Minibinder variants against the small subunit of assimilatory nitrite reductase

An exposed isoleucine on a β-strand marked the middle of the site, a hydrophobic spot among mostly polar and charged neighbours. It belonged to the target, the assimilatory nitrite reductase [NAD(P)H] small subunit from Pseudomonadota.

Target sequence: MNAPFKSLVDVGHVTDVPARGARVVKLAETEIGVFRTMDDRIFAIDNRCPHRGGPLSEGIVHGHFVTCPLHNWVISLETGLAQGADEGCVRTVPVTVDEAGRLLLDLSALLARRAA

Starting minibinder, 90 residues: GFSKKDVKRLVEKSMAALDVDDPEFKKLLDILLKNFDISDPQFQRNMRRLQRQYNAPADSEKKRRRKRRNLRRYLRAFKAYVREIVKELQ

The predicted pose of the binder on its target:
């Protein structure tokens, strides 16, 4: 079932996210990592590595990937999929940057899952 | 923190531990060390993580295999990170 309207949440300014780095957005039951790549793309994913829950925001960002600090699983920032022989994924969260540089997270999918 | 000599030594030791000769990585590292301020906190953090991977204890064959796999994975990610920095410098 598609939501009729998005639940957009302002989580800060794009300049708060360092290049090749991340900022953590803490929600009641989860953490979202908001990543900025060298080519100034912004991605948001569930911050817990699918392997053992490592904090992806503390990993090394390279290209459109992040390498988890615990066991070096490589996760695509675009798809949330673990790369290579590793099996797993994290949820991706749609994110946009508005005219004022504000980071807007679309939490509709995450909120819908809680209602179930 | 890590000096330029420390950085070069640790990367070379890491490649040697994996039986890898990577001339591209050596060239990228030389460019980085000449042109990039390695006191950058993110760079220093990433070097500390490489050192941790290189120095991880391994007292069994299973742990030695895991150590080599982890080091290989991290070094690939670190090389990609270095390549991006070098592109930005040029």
């Amino acid at each position: 079932m598609n939501a009729p309207f998005k639940s957009l949440v302002d989580v800060g300014h794009v300049t708060d996210v360092p290049a090749r780095g991340a900022r953590v957005v803490k929600l009641a039951e989860t953490e979202i990592g908001v990543f900025r790549t060298m080519d100034d793309r912004i991605f948001a994913i569930d911050n817990r590595c699918p392997h053992r829950g490592g904090p992806l925001s503390e990993g090394i960002v390279h290209g459109h990937f992040v390498t988890c600090p615990l066991h070096n699983w490589v996760i695509s920032l675009e798809t949330g999929l673990a790369q290579g022989a590793d099996e797993g994924c994290v949820r991706t969260v749609p994110v946009t940057v508005d005219e004022a540089g504000r980071l807007l997270l679309d939490l509709s999918a995450l909120l819908a899952r809680r209602a179930a | 923190g890590f000096s330029k000599k420390d950085v070069k030594r640790l990367v070379e030791k890491s490649m040697a531990a994996l039986d890898v000769d990577d001339p591209e990585f050596k060239k990228l590292l030389d460019i980085l060390l000449k042109n990039f301020d390695i006191s950058d906190p993110q760079f220093q953090r990433n070097m500390r993580r490489l050192q941790r991977q290189y120095n991880a204890p391994a007292d069994s064959e299973k742990k030695r295999r895991r150590k080599r796999r982890n080091l290989r994975r991290y070094l690939r990610a670190f090389k990609a990170y270095v390549r991006e920095i070098v592109k930005e410098l040029q």

All structures and effects on binding were computed predictions, and none was measured. The binder faced the target with helices 3 and 4, gathering its Asn46, Phe78 and Tyr81 around that isoleucine, Ile60. Each mutant was made from and compared with the reference, meaning the best design so far.

R49F, in binder helix 3, was predicted to be harmless. Arg49 had rested against target Glu58 and hydrogen-bonded to its backbone. Phenylalanine lost the bond but touched both Glu58 and Pro69 of the target, which also picked up contacts from binder Arg45 and Gln53, respectively. The gains may have balanced the loss, and the starting design remained the reference.

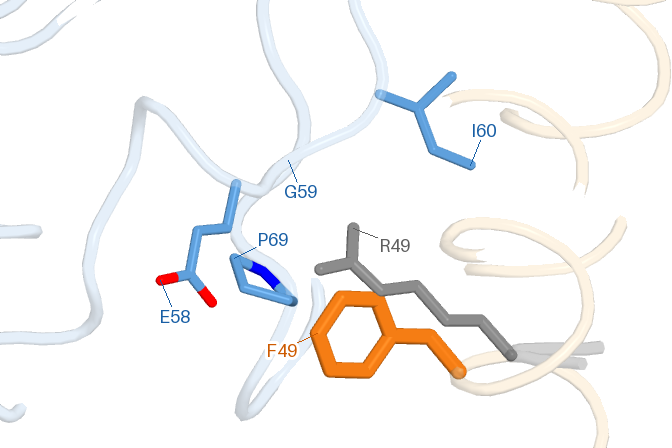
R49F, with the old side chain in gray, the new one in orange, and target Glu58, Ile60 and Pro69 in blue. Throughout, dashed lines are the polar contacts of just the one model drawn; the text counts only contacts that most of the models share.

R73N, in helix 4, had a negative predicted effect and was dropped. Arg73 had lain against target Asn72 and formed a salt bridge with target Asp86. The mutant could not be placed reliably, but a short, neutral asparagine would be unable to supply that charge pair.

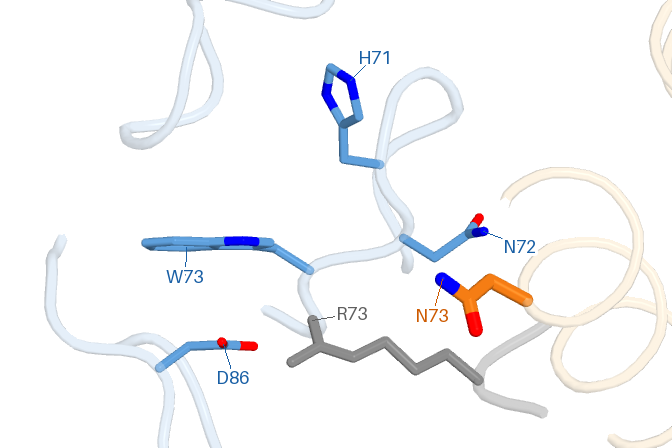
R73N beside target Asn72, Trp73 and Asp86.

E84L, further along helix 4, was predicted to be very harmful. Glu84 had touched target His62 and hydrogen-bonded to the backbone of target Gly63. No dependable pose emerged for the mutant. Leucine has no side-chain oxygen to accept such a bond, which was a plausible cause.

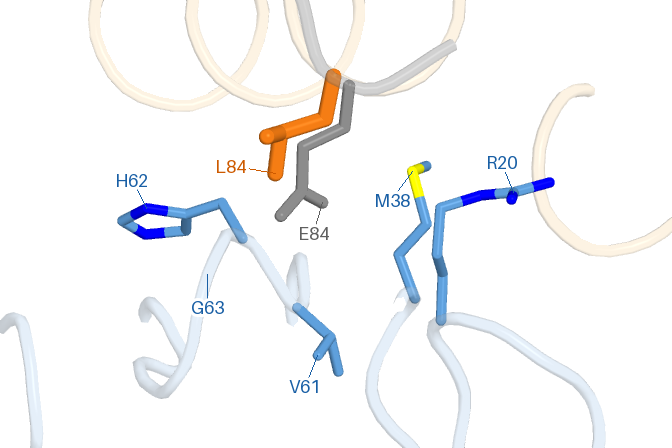
E84L near target Met38, His62 and Gly63.

Q42V, in helix 3, was predicted to be helpful and became the reference. Glutamine had hydrogen-bonded to the backbone of target Arg20, whereas valine sat against target Pro18. Elsewhere, binder Arg45 engaged target Glu58 and Gly59, binder Ile85 reached Arg20, and binder Gln53 lost its bond to target Asn72. A compact nonpolar group probably suited the proline ring, though the wider rearrangement may also have contributed.

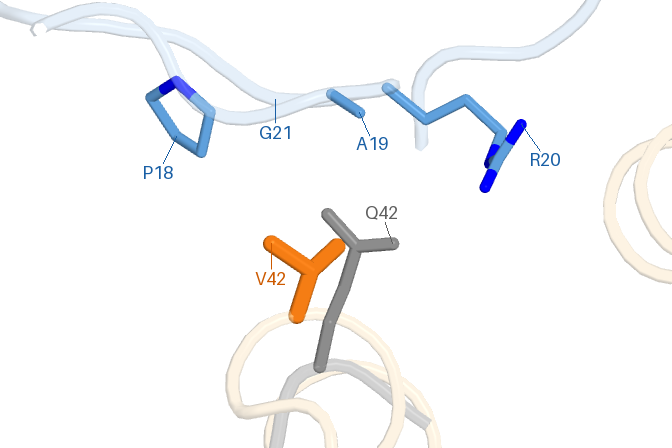
Q42V beside target Pro18, Ala19 and Arg20.

E84L was then made on the Val42 background, and its predicted effect was strongly negative. In this reference Glu84 touched target Met38 as well as His62, and still bonded to the Gly63 backbone. The mutant's placement was again uncertain, suggesting that Val42 could not make up for the missing polar group.

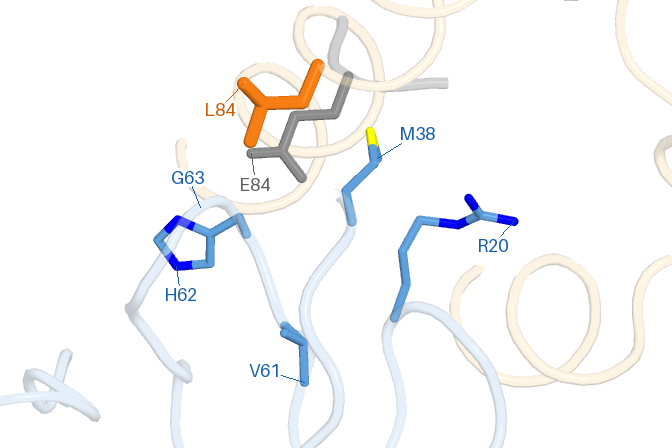
E84L on the Val42 background, with target Met38, His62 and Gly63.

R73S was predicted to be harmful. Serine stayed against target Asn72 and hydrogen-bonded to it, but arginine's bond to the Asn72 backbone and its salt bridge with target Asp86 were gone. Two short, neutral replacements had now fared worse, pointing to arginine's reach and charge as the useful features.

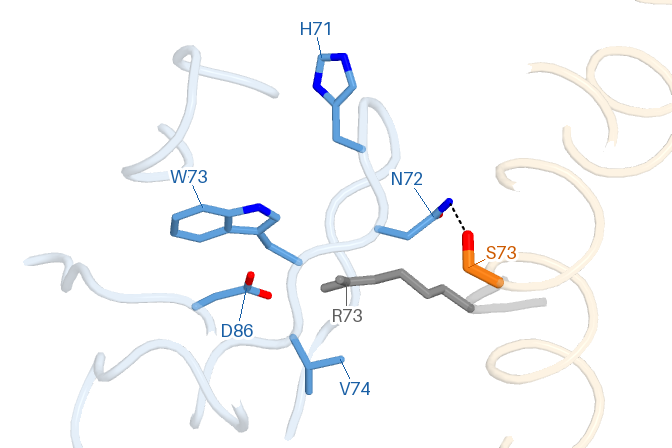
R73S with target Asn72, Val74 and Asp86.

E12D, in helix 1, had a neutral predicted effect and was not kept. Neither acid made a lasting contact with the target, so shortening the side chain presumably mattered little to the interface.

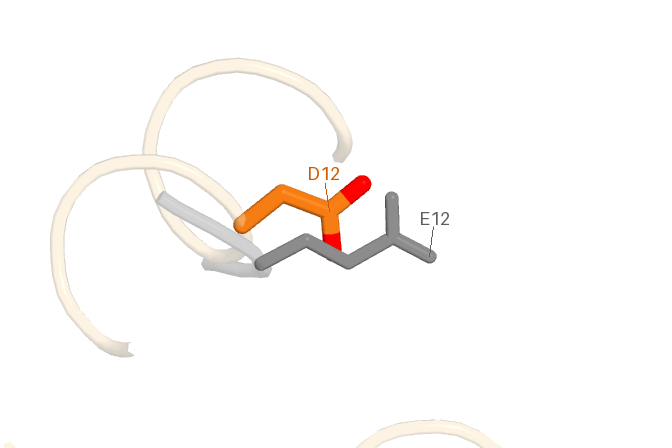
E12D, with no target residue near enough to be drawn.

A77L, in helix 4, was predicted to be very harmful. The methyl group of Ala77 had rested on target Thr67, where the helix ran close to the target's strands. The mutant gave no trustworthy pose, and leucine was probably too large for the gap.

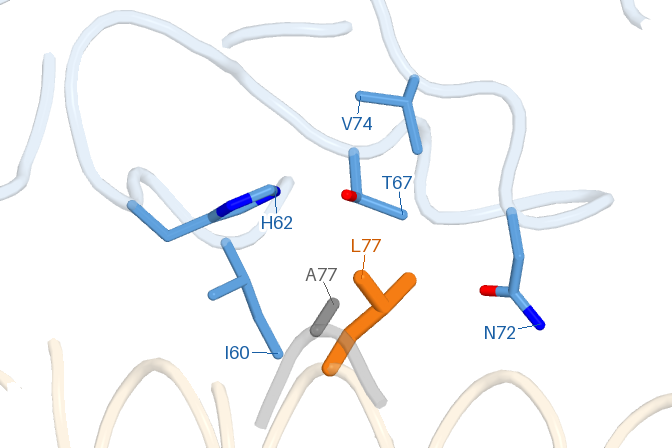
A77L facing target Ile60, His62 and Thr67.

For A77R, the predicted effect was strongly negative. A long, charged side chain replaced the methyl against target Thr67, and the binding geometry was left unresolved. Since nonpolar leucine had also fared badly, bulk seemed a likelier common cause than charge.

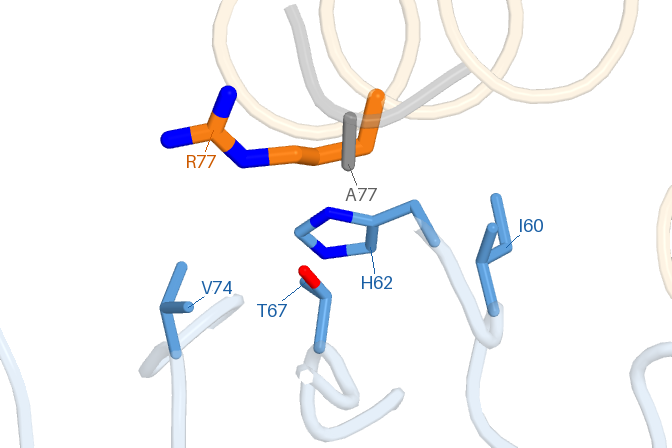
A77R facing target Ile60, His62, Thr67 and Val74.

E88V, near the end of helix 4, was predicted to be harmful. Glu88 had touched target Met38 and formed a salt bridge with target Arg20. Valine preserved only the Met38 contact, so the lost charge pair was the likely cost.

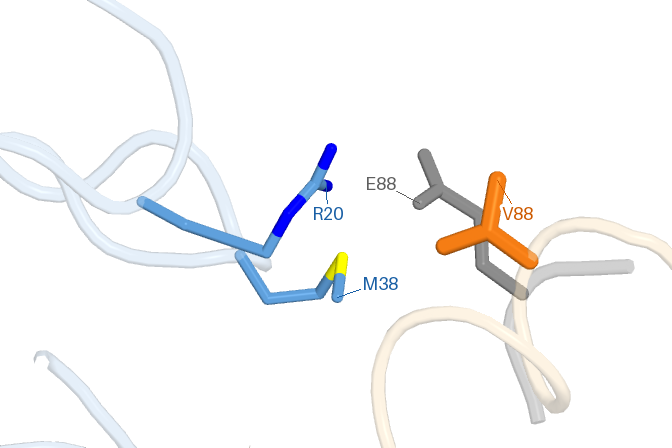
E88V with target Arg20 and Met38.

E84A had a strongly negative predicted effect. Alanine removed most of the side chain that had met target Met38, His62 and the Gly63 backbone, and the complex could not be modelled with confidence. Both small and large nonpolar residues had now done poorly here, implicating the loss of the carboxylate more than crowding.

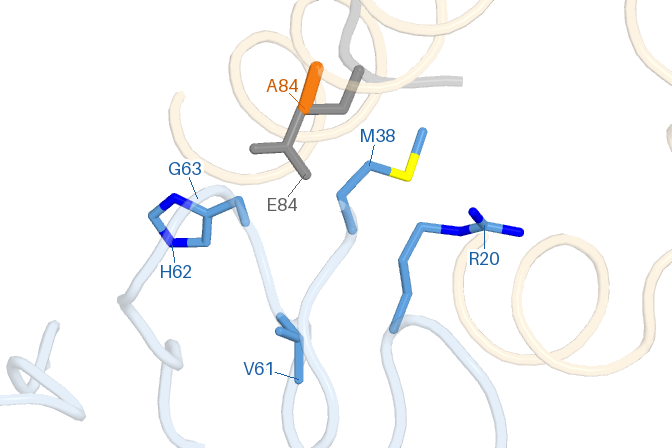
E84A near target Met38, His62 and Gly63.

I85W, in helix 4, was predicted to be harmless. Isoleucine had leaned on target Arg20, and tryptophan covered target Ala19 as well, while binder Glu84 gained a salt bridge to Arg20. The contacts did not explain why these additions brought no advantage. Ile85 was retained.

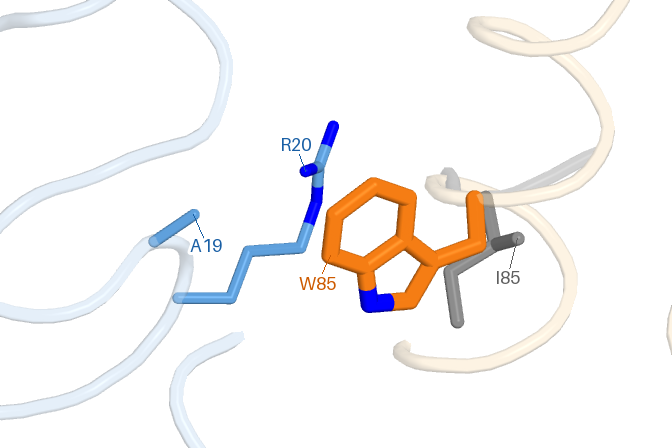
I85W beside target Ala19 and Arg20.

V20I, in a binder loop, left predicted binding about the same and was not carried forward. Neither valine nor the slightly larger isoleucine touched the target consistently.

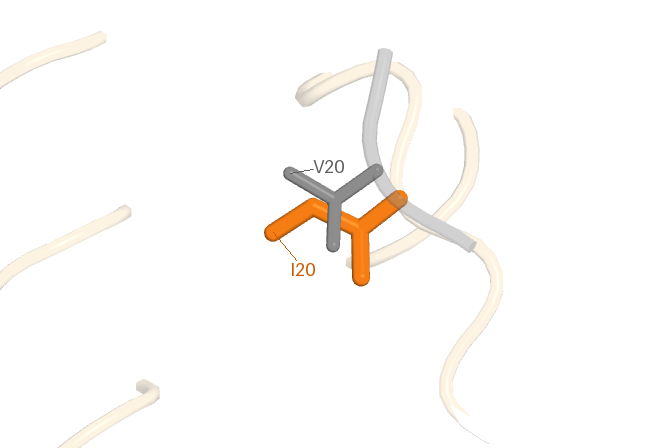
V20I, with no target residue within drawing distance.

Y74M, in helix 4, had a positive predicted effect and joined Q42V in the reference. Methionine lay against target Ile60 and Asn72, as tyrosine had. Binder Gln53 gained hydrogen bonds to the backbone of target Pro69 and Leu70, while binder Asn70 and Arg73 each lost one to Asn72. The slimmer, more flexible side chain may have let the helices settle more comfortably, although this exchange of contacts gave no clear explanation.

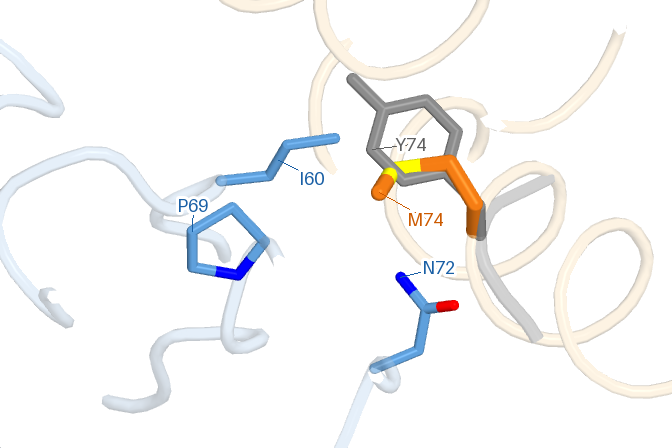
Y74M among target Ile60, Pro69 and Asn72.

Q53M, in helix 3, was predicted to be harmless. Glutamine had hydrogen-bonded to target Asn72 and the backbone of Pro69 and Leu70. Methionine only grazed those residues, and binder Arg49 gained contact with target Glu58. The Gln53 bonds therefore appeared dispensable, making them a doubtful explanation for the effect of Y74M. The reference was unchanged.

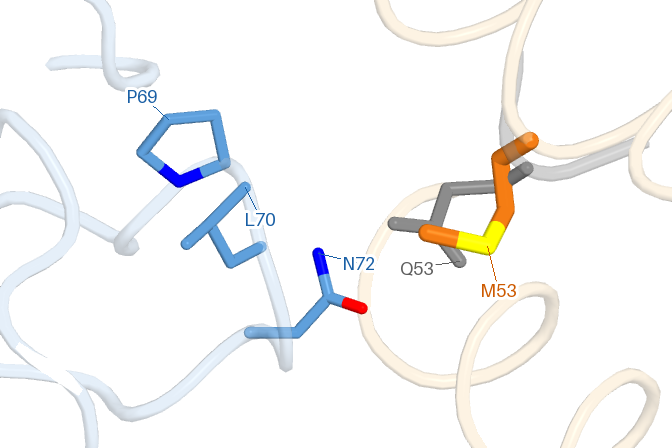
Q53M near target Pro69, Leu70 and Asn72.

E84D was predicted to be very helpful and became the reference. Aspartate kept the contact with target Met38 and the bond to the Gly63 backbone, but no longer rested on His62. Binder Lys87 reached Met38, the backbone of binder Asn70 regained its bond to target Asn72, and binder Gln53 let go of the Pro69 and Leu70 backbone. Given the leucine and alanine results, the carboxylate seemed important, and carrying it on a chain one carbon shorter may have seated helix 4 better.

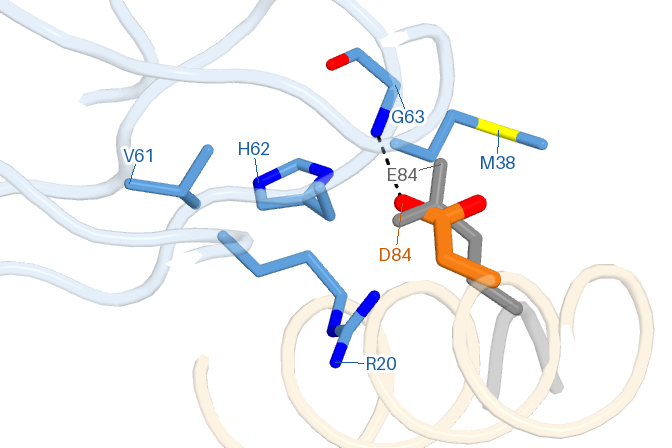
E84D near target Met38, His62 and Gly63.

The best design overall was Q42V+Y74M+E84D, which had a confidently modelled interface and far better predicted binding than the start.

Final sequence: GFSKKDVKRLVEKSMAALDVDDPEFKKLLDILLKNFDISDPVFQRNMRRLQRQYNAPADSEKKRRRKRRNLRRMLRAFKAYVRDIVKELQ

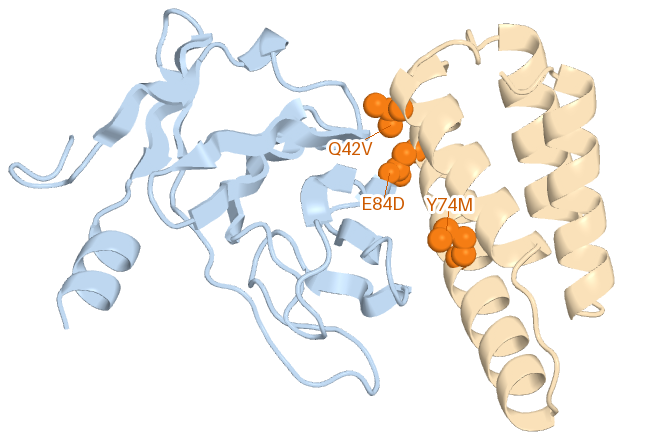
The final complex, with the target in pale blue, the binder in pale orange, and the Q42V+Y74M+E84D side chains as orange spheres.

Taken together, the predictions favored a largely nonpolar centre over target Ile60, formed by binder Met74, Ala77, Phe78 and Tyr81 alongside Asn46. Methionine was preferred to tyrosine at 74 and a small side chain suited 77, while the other three positions went untested. Valine at binder position 42 suited target Pro18. Around that centre, the favored binder residues were an acid at 84, preferably aspartate, for the target's Gly63 backbone, arginine at 73 for target Asp86, and glutamate at 88 for target Arg20. Binder positions 49, 53 and 85 tolerated the substitutions tried without benefit, as did 12 and 20 outside the interface. The predictions argued against bulk at 77, nonpolar residues at 84, and removal of the charge at 73 or 88.